The starting design is a 66-residue minibinder with three helices, set against the bacterial acetyltransferase YpeA. All structures and binding effects described here are computed, and none has been measured.

The target sequence is: MNDNFIIEFIVAMPFSITQTTNEETLKACAALMCATDPWITLQRNFEDCLASTQGSFKEIYIATEENKLLGCIILQMAGTFKGYIQSICVAPEARGKGVGTALIKFAEERIFKISPNVFMCVSSFNTGAAKLYEQLGYEKIGELKDFILEGYSEILLRKTIGTLSAFKRKD

The starting binder is: MKKISDFKSLEEMAEFAIENAKKYAPNLSLKDAFKFLSSLGYYKVKSPEEKKIFKEMVEIAKKLLQ

Computed backbone of the complex, before any changes:
């Protein structure tokens, strides 16, 4: 190798991102979600969170380090607003490791193959997540008042790489 | 952390990159996994010369997976 060049494989990513359909893993994702905000504040119990992992055209991905669940992301890959990031959850003990950013960028690689848009919602009280999404290029396109729970708004966000008419599928 | 100088050849570097893609993002194609990992800073390519080396490495990786 020529030592005048620096290509740094700077950090082995400390976790892997893999798809899951495994029932026990989905239960672990549901348990994680219902034990954290915004699901606590929005009164989403374990059964609600588990039901959210079900359905046609959903893809569920988990971030893991040595079999430890660090976070999960649920993608809706069909419908009028396809590629939708339905849910993203990072375990409290895994925060600060870039897990949220990695899950979102992974989702973008999946979604931009089939759509020029990525949509998501962020609860109006979840200001930390909203700042992250803004930094990643998401913009507010609407507010859904009383969407999940009365008295709480969901902010509809979008990231785009172009128009529907110009988009070519890359899958 | 590995650097270019840690590899004996571009083929060895390509094999390492394939292993990373399979380990860290197995549900993505090789091309998409490289793009994903690069977007997170796992492939820091700072100069035009390094970009050329990285592109050559990617082409070797594609051939190894044929």
């Amino acid at each position: 190798m020529n030592d005048n060049f620096i290509i740094e494989f700077i950090v082995a990513m400390p976790f892997s991102i893999t798809q899951t359909t495994n029932e026990e893993t989905l239960k672990a994702c549901a348990a994680l979600m219902c034990a954290t905000d915004p699901w606590i504040t929005l009164q989403r119990n374990f059964e609600d969170c588990l039901a959210s992992t079900q359905g046609s055209f959903k893809e569920i991905y988990i971030a893991t380090e040595e079999n430890k669940l660090l976070g999960c992301i649920i993608l809706q890959m069909a419908g009028t607003f396809k590629g939708y990031i339905q849910s993203i959850c990072v375990a409290p003990e895994a925060r600060g490791k870039g897990v949220g950013t990695a899950l979102i960028k992974f989702a973008e690689e999946r979604i931009f193959k089939i759509s020029p848009n990525v949509f998501m919602c962020v609860s109006s009280f979840n200001t930390g997540a909203a700042k992250l999404y803004e930094q990643l290029g998401y913009e507010k396109i609407g507010e859904l008042k009383d969407f999940i729970l009365e008295g709480y708004s969901e902010i509809l966000l979008r990231k785009t790489i172009g128009t529907l008419s110009a988009f070519k599928r890359k899958d | 952390m590995k650097k270019i100088s840690d590899f004996k050849s571009l083929e060895e570097m390509a094999e390492f990159a394939i292993e990373n893609a399979k380990k860290y993002a197995p549900n993505l194609s090789l091309k998409d996994a490289f793009k994903f990992l690069s977007s997170l800073g796992y492939y820091k390519v700072k100069s035009p010369e390094e970009k050329k080396i990285f592109k050559e490495m990617v082409e070797i990786a594609k051939k190894l997976l044929q």

The binder's opening loop and first and third helices gather around a hydrophobic stretch of the target that includes Phe5, Ile7 and Phe9. Binder Tyr24 pairs its backbone with target Ile17, on a strand. The second helix lies against a target helix, with binder Phe36 meeting target Ala102, Lys105 and Phe106, while binder Asp32 and Lys35 form salt bridges with target Lys113 and Glu109, respectively. Each round makes substitutions in the best binder so far, the parent sequence, and is judged against it.

What does p.Lys2Ile/p.Leu28Gly do in the binder's loops? Predicted binding is weaker. In the parent, Lys2 shares a backbone hydrogen bond with target Phe9, and Leu28 rests against target Phe106 and Arg110. The variant cannot be placed reliably. Glycine may cost both packing and loop rigidity, but this round does not separate the substitutions.

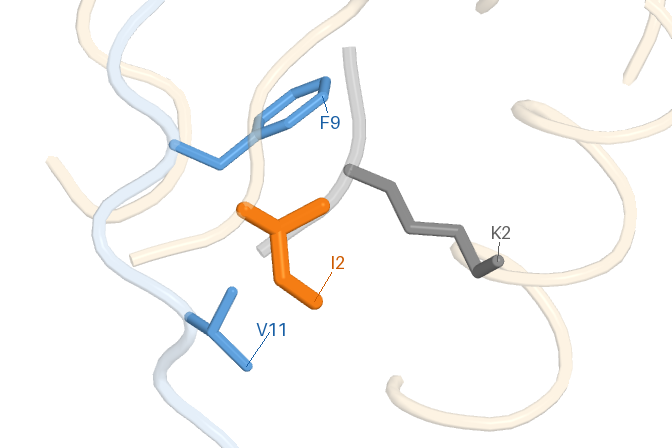
Binder p.Lys2Ile is shown with the old side chain in gray, the new one in orange, and target Phe9 and Val11 in blue. Throughout, dashed lines are the polar contacts of just the one model drawn; a bond that most other predictions lack is treated as absent in the text.

How does p.Lys8Arg/p.Lys23Arg fare, in the opening loop and first helix? It scores level with the parent sequence, which is kept. Position 8 has no lasting target contact either way, and position 23 bonds to target Ser16 through its backbone, which arginine does as readily as lysine.

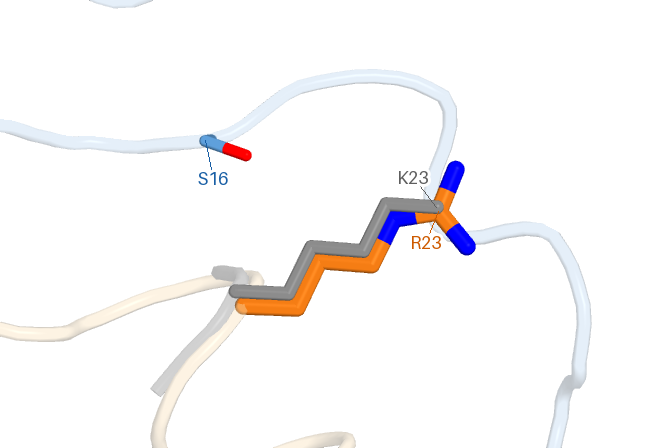
Binder p.Lys23Arg appears beside target Ser16.

What follows from p.Leu10Asp/p.Met13Asn in the first helix? The modelled interface deteriorates. The parent's Leu10 touches target Met1, and its Met13 lies against target Ile7 and Phe9. No dependable pose emerges for the variant, plausibly because short polar side chains are poor partners for these greasy residues.

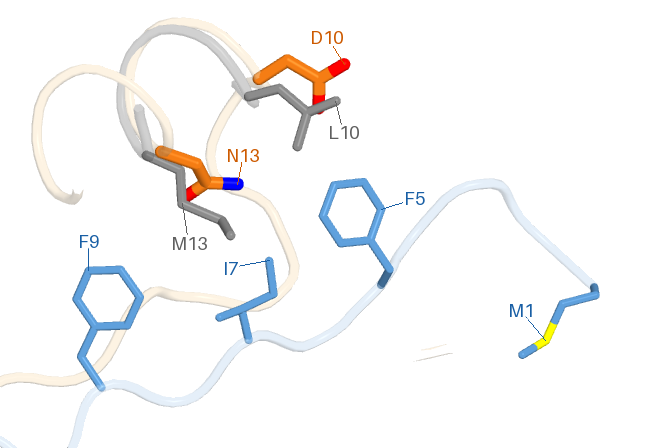
Binder p.Leu10Asp/p.Met13Asn is drawn with target Met1, Phe5, Ile7 and Phe9.

Does p.Ile4Glu matter in the opening loop? Predicted binding is about the same, and the parent stays. Isoleucine contacts target Met1, Phe5 and Ile7, whereas glutamate contacts target Ile6 and Ile7. Both keep the backbone hydrogen bond to target Ile7, which may be why a charge is tolerated.

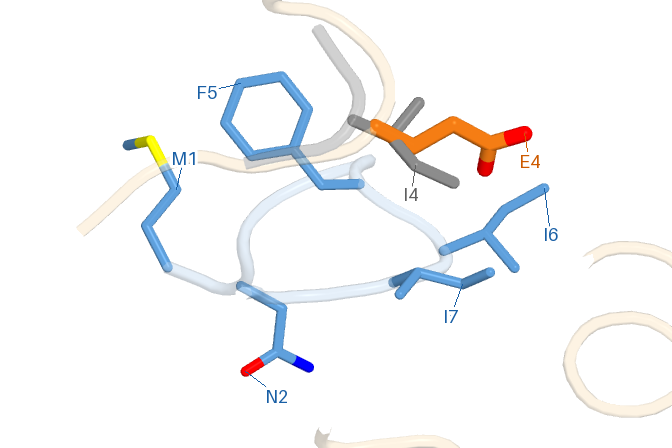
Binder p.Ile4Glu is shown among target Met1, Asn2, Phe5, Ile6 and Ile7.

What about p.Lys44Asn, at the end of the second helix? The predicted effect is neutral, so it is not adopted. Asparagine gives up lysine's contact with target Ile10 but retains the backbone bond to target Glu8, suggesting that the lysine side chain adds little.

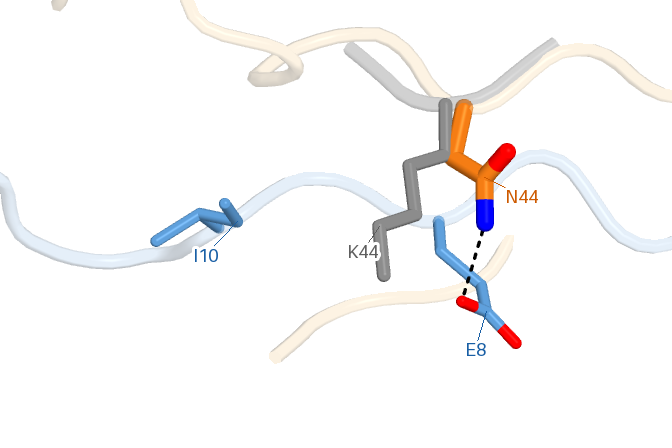
Binder p.Lys44Asn appears with target Glu8 and Ile10.

How does the opening loop respond to p.Lys2Leu? The variant scores about even with the parent and is set aside. Leucine preserves the backbone bond to target Phe9 and adds contact with target Val11. Since a hydrophobic residue is tolerated here, suspicion for the earlier loss leans toward Gly28, although leucine is an imperfect stand-in for isoleucine.

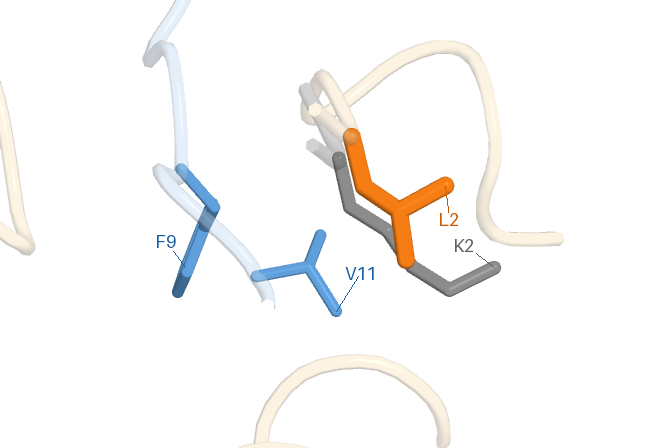
Binder p.Lys2Leu is drawn beside target Phe9 and Val11.

What happens with p.Lys44Phe in the second helix? Predicted binding is stronger, and this becomes the parent sequence. The binder shifts, and position 44 exchanges target Glu8 and Ile10 for target Phe9 and Thr101. The backbone pairing of binder Lys2 and Ile4 with the target is lost, while binder Ala25 reaches target Phe106. The ring probably buries more nonpolar surface than lysine or asparagine, though the new seating may also contribute.

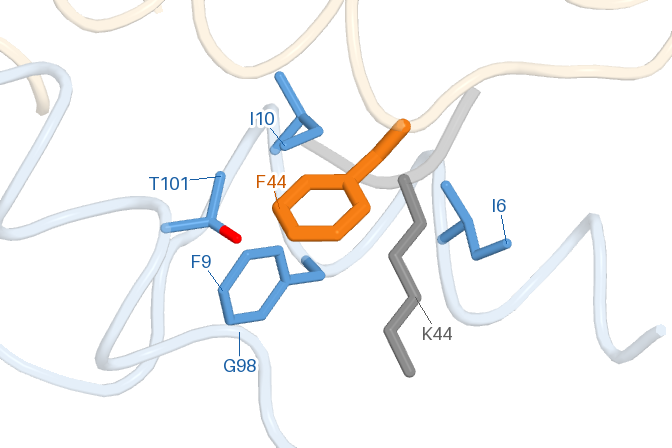
Binder p.Lys44Phe is shown with target Ile6, Phe9, Ile10, Gly98 and Thr101, the old binder laid onto the new pose.

What does p.Val45Pro do in the adjoining loop? It scores far below the new parent. Valine only grazes target Ile6 and Ile7, yet the proline variant has no trustworthy placement. Such light contact hardly explains the loss; proline may instead force an unsuitable backbone shape between the second and third helices.

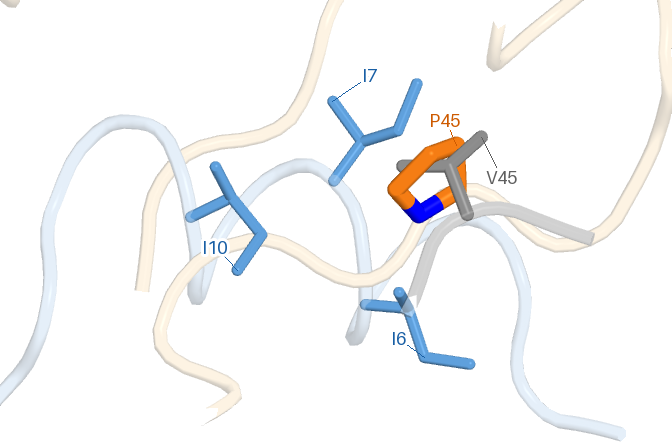
Binder p.Val45Pro is laid onto the earlier design's pose, near target Ile6, Ile7 and Ile10.

How does the second helix take p.Lys35Arg/p.Phe44Asp? The predicted effect is strongly negative. The parent's Lys35 makes a salt bridge with target Glu109, and its Phe44 sits against target Phe9 and Thr101; the variant's pose is too uncertain to read. Arginine preserves the charge, so replacing a packed ring with a carboxylate is the likelier cause, though it is not tested alone.

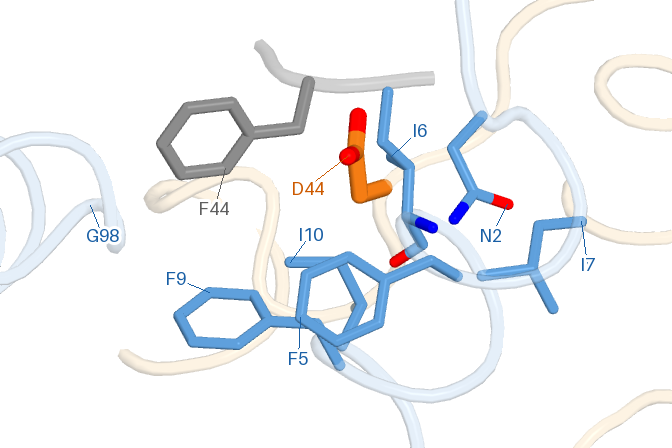
Binder p.Phe44Asp is laid onto the earlier design's pose, among target residues including Phe9, Ile10 and Gly98.

Where does p.Phe36Ile/p.Glu50Tyr, in the second and third helices, leave the design? It scores below the parent. Ile36 keeps phenylalanine's contacts with target Lys105, Phe106 and Glu109 but misses target Met13, Ile17 and Ala102. Tyr50 removes a negative charge near target Asp3 and leans on that residue, losing target Ile7. Reduced hydrophobic packing at either position could be responsible.

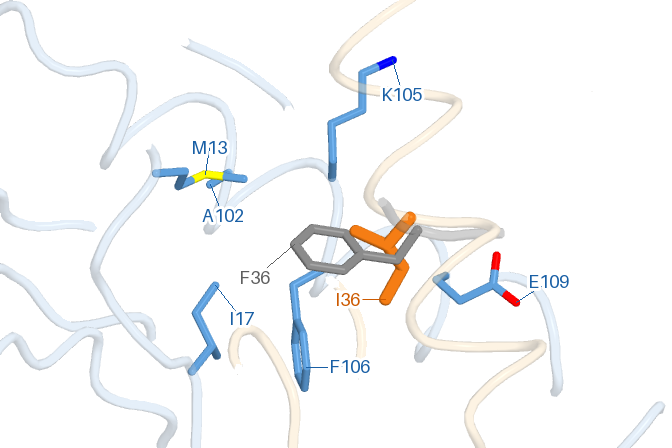
Binder p.Phe36Ile is drawn with target Met13, Ile17, Ala102, Lys105, Phe106 and Glu109.

Does p.Asn20Lys make a difference in the first helix? Predicted binding is essentially unchanged, and Asn20 stays. Asparagine just brushes target Val11, while the longer lysine reaches target Ile10. Contacts elsewhere come and go, perhaps cancelling out.

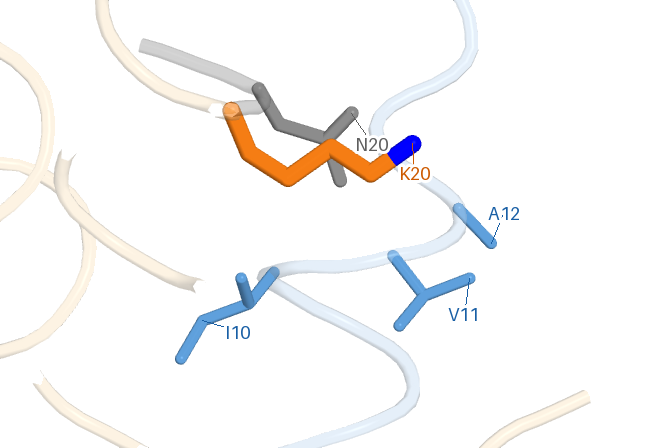
Binder p.Asn20Lys appears beside target Ile10, Val11 and Ala12.

What comes of p.Val45Trp, in the loop after the second helix? The modelled interface deteriorates sharply. Valine lies at the edge of target Ile6 and Ile7, and with tryptophan no convincing bound arrangement is found. Taken with the proline result, this suggests a loop sensitive to residue shape, whether the change adds bulk or constrains the backbone.

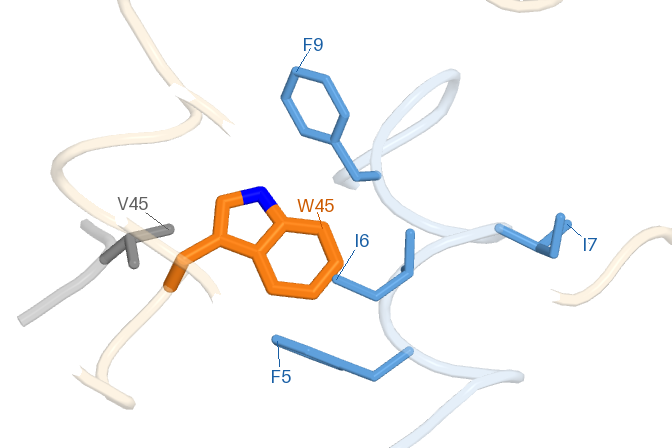
Binder p.Val45Trp is shown with target Phe5, Ile6, Ile7 and Phe9.

How does p.Tyr24Leu play out at the end of the first helix? Predicted binding is much stronger, making this the parent sequence. Tyrosine contacts target Ala12, Met13 and Ser16 and hydrogen-bonds to that methionine's backbone. Leucine settles against target Met13 and Phe15, still pairing its backbone with target Ile17. Binder Ile4 and Lys23 gain backbone hydrogen bonds to target Glu8 and Ser16. A smaller, nonpolar side chain seems to let the binder sit better along this loop and strand.

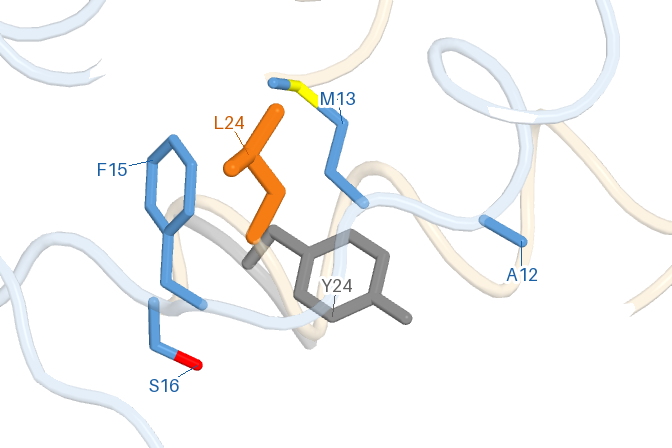
Binder p.Tyr24Leu is drawn with target Ala12, Met13, Phe15 and Ser16.

What is the effect of p.Leu24Val/p.Tyr43His, in the first and second helices? The modelled interface improves, and both substitutions are carried forward. Val24 keeps leucine's partners and adds target Ser16. His43 holds on to target Thr101 and Leu136 but loses tyrosine's contact with target Lys105. Elsewhere, binder Phe7 and Met13 now meet target Val11. The smaller residues may allow a snugger fit, but this round alone cannot divide the credit.

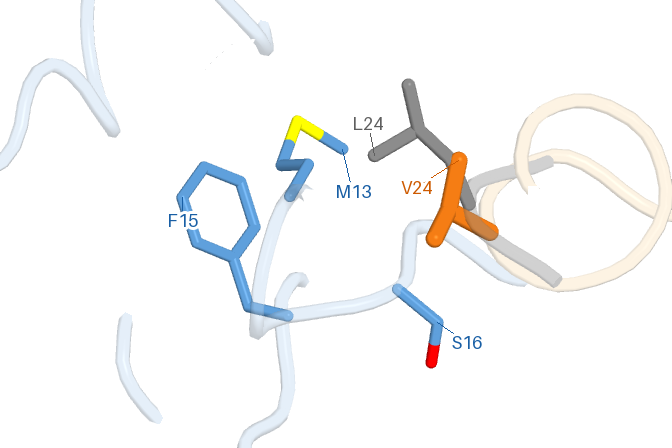
Binder p.Leu24Val appears with target Met13, Phe15 and Ser16.

And p.Leu37Tyr, in the middle of the second helix? Predicted binding is far weaker. Leucine nestles against target Ile10 and Met13, and tyrosine trades that packing for a hydrogen bond to the backbone of target Ile10. Binder Ile4 also loses target Glu8, and binder Ala17 loses target Val11. The larger ring may wedge the surfaces apart, at a cost its hydrogen bond cannot repay.

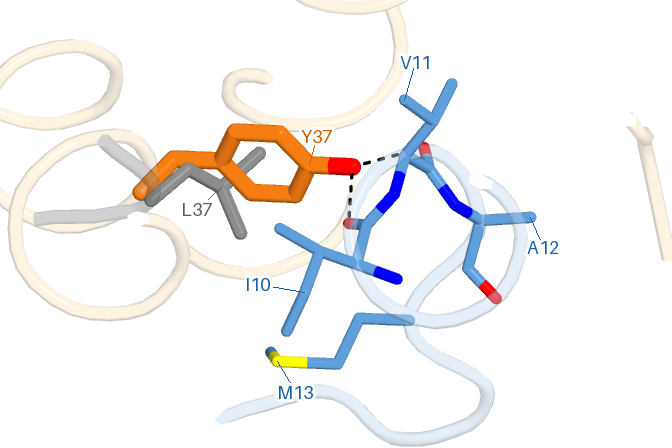
Binder p.Leu37Tyr is shown beside target Ile10, Val11, Ala12 and Met13.

How does p.Phe34Leu/p.Phe44Leu compare, in the same helix? The predicted effect is negative. Neither residue at position 34 touches the target consistently. Phe44, which in this parent lies against target Gly98 and Thr101, gives way to a leucine contacting target Ile6 and Phe9, and binder His43 loses target Thr101 too. A looser hold on the target helix could explain this, as could altered packing within the binder at position 34.

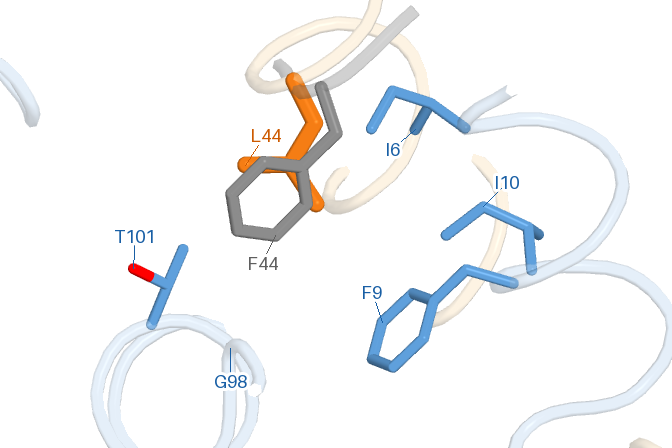
Binder p.Phe44Leu is drawn with target Ile6, Phe9, Ile10, Gly98 and Thr101.

What does p.Val24Leu do by itself, with His43 in place? It scores below the parent sequence. Leucine keeps target Met13, Phe15 and the backbone bond to target Ile17, but drops valine's contact with target Ser16. Binder Phe7 and Met13 lose target Val11, although binder Lys23 regains its bond to target Ser16. This reversal isolates position 24, showing that valine is favored over leucine in this setting.

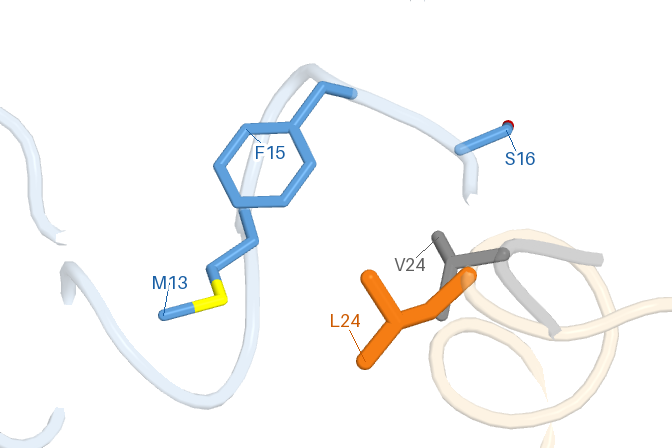
Binder p.Val24Leu is shown beside target Met13, Phe15 and Ser16.

What happens when the two helix ends change together, in p.Val24Leu/p.Phe44Leu? The variant scores far below the parent. Leu24 again lacks contact with target Ser16, and Leu44 only skims target Phe5, Met13 and Thr101, where phenylalanine rests on target Gly98 and Thr101. The drop exceeds that of p.Val24Leu alone, supporting a contribution from the Phe44 ring itself.

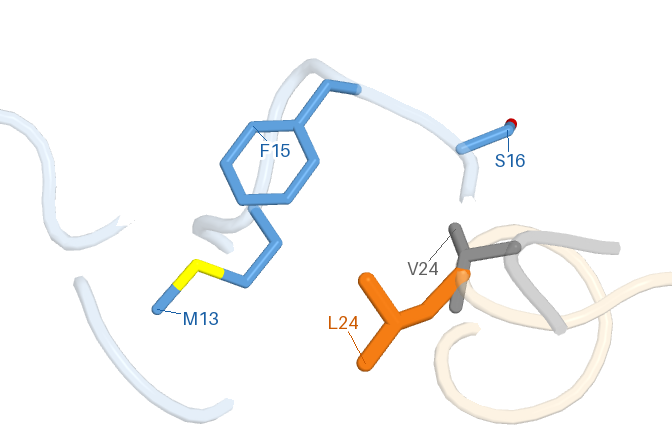
The p.Val24Leu substitution of this binder pair appears with target Met13, Phe15 and Ser16.

The best design overall comes from the p.Leu24Val/p.Tyr43His round and differs from the start by p.Tyr24Val/p.Tyr43His/p.Lys44Phe. Its predicted binding is much stronger than the starting design's, and its interface is modelled with confidence.

Its sequence is: MKKISDFKSLEEMAEFAIENAKKVAPNLSLKDAFKFLSSLGYHFVKSPEEKKIFKEMVEIAKKLLQ

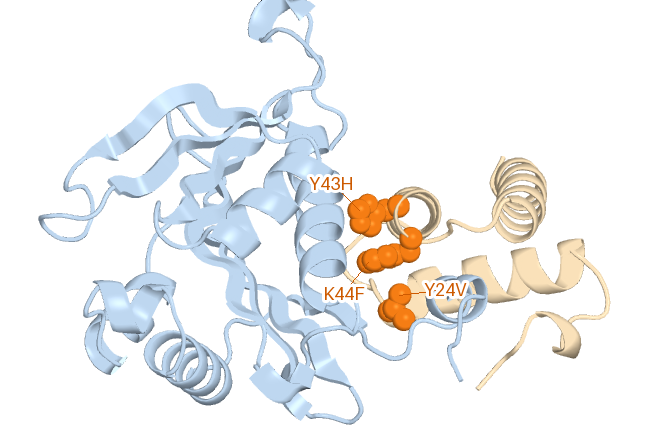
The whole final complex shows the target in pale blue and the binder in pale orange, with side chains that differ from the start as orange spheres.

Against YpeA, the predictions favor well-fitted hydrophobic side chains, supported by backbone pairing with target Ile17. The clearest preferences are a compact valine at binder position 24, beside target Met13, Phe15 and Ser16, and phenylalanine at position 44, against target Gly98 and Thr101. Leucine at 37 suits target Ile10 and Met13. Binder Phe36 spans the target's loop, strand and helix and looks worth keeping, although it is changed only in a pair. His43 is compatible with the best design, without a demonstrated benefit of its own.

The predictions disfavor tyrosine at binder position 37 and proline or tryptophan in place of Val45. Paired substitutions also caution against aspartate or leucine at 44, short polar residues at 10 and 13, and glycine at 28. Positions 2, 4 and 23, which bond through their backbones in the starting pose, accept some side-chain changes there without gain. What the predictions favor most is a nonpolar side chain of the fitting size at each packed site: small at 24, medium at 37 and aromatic at 44.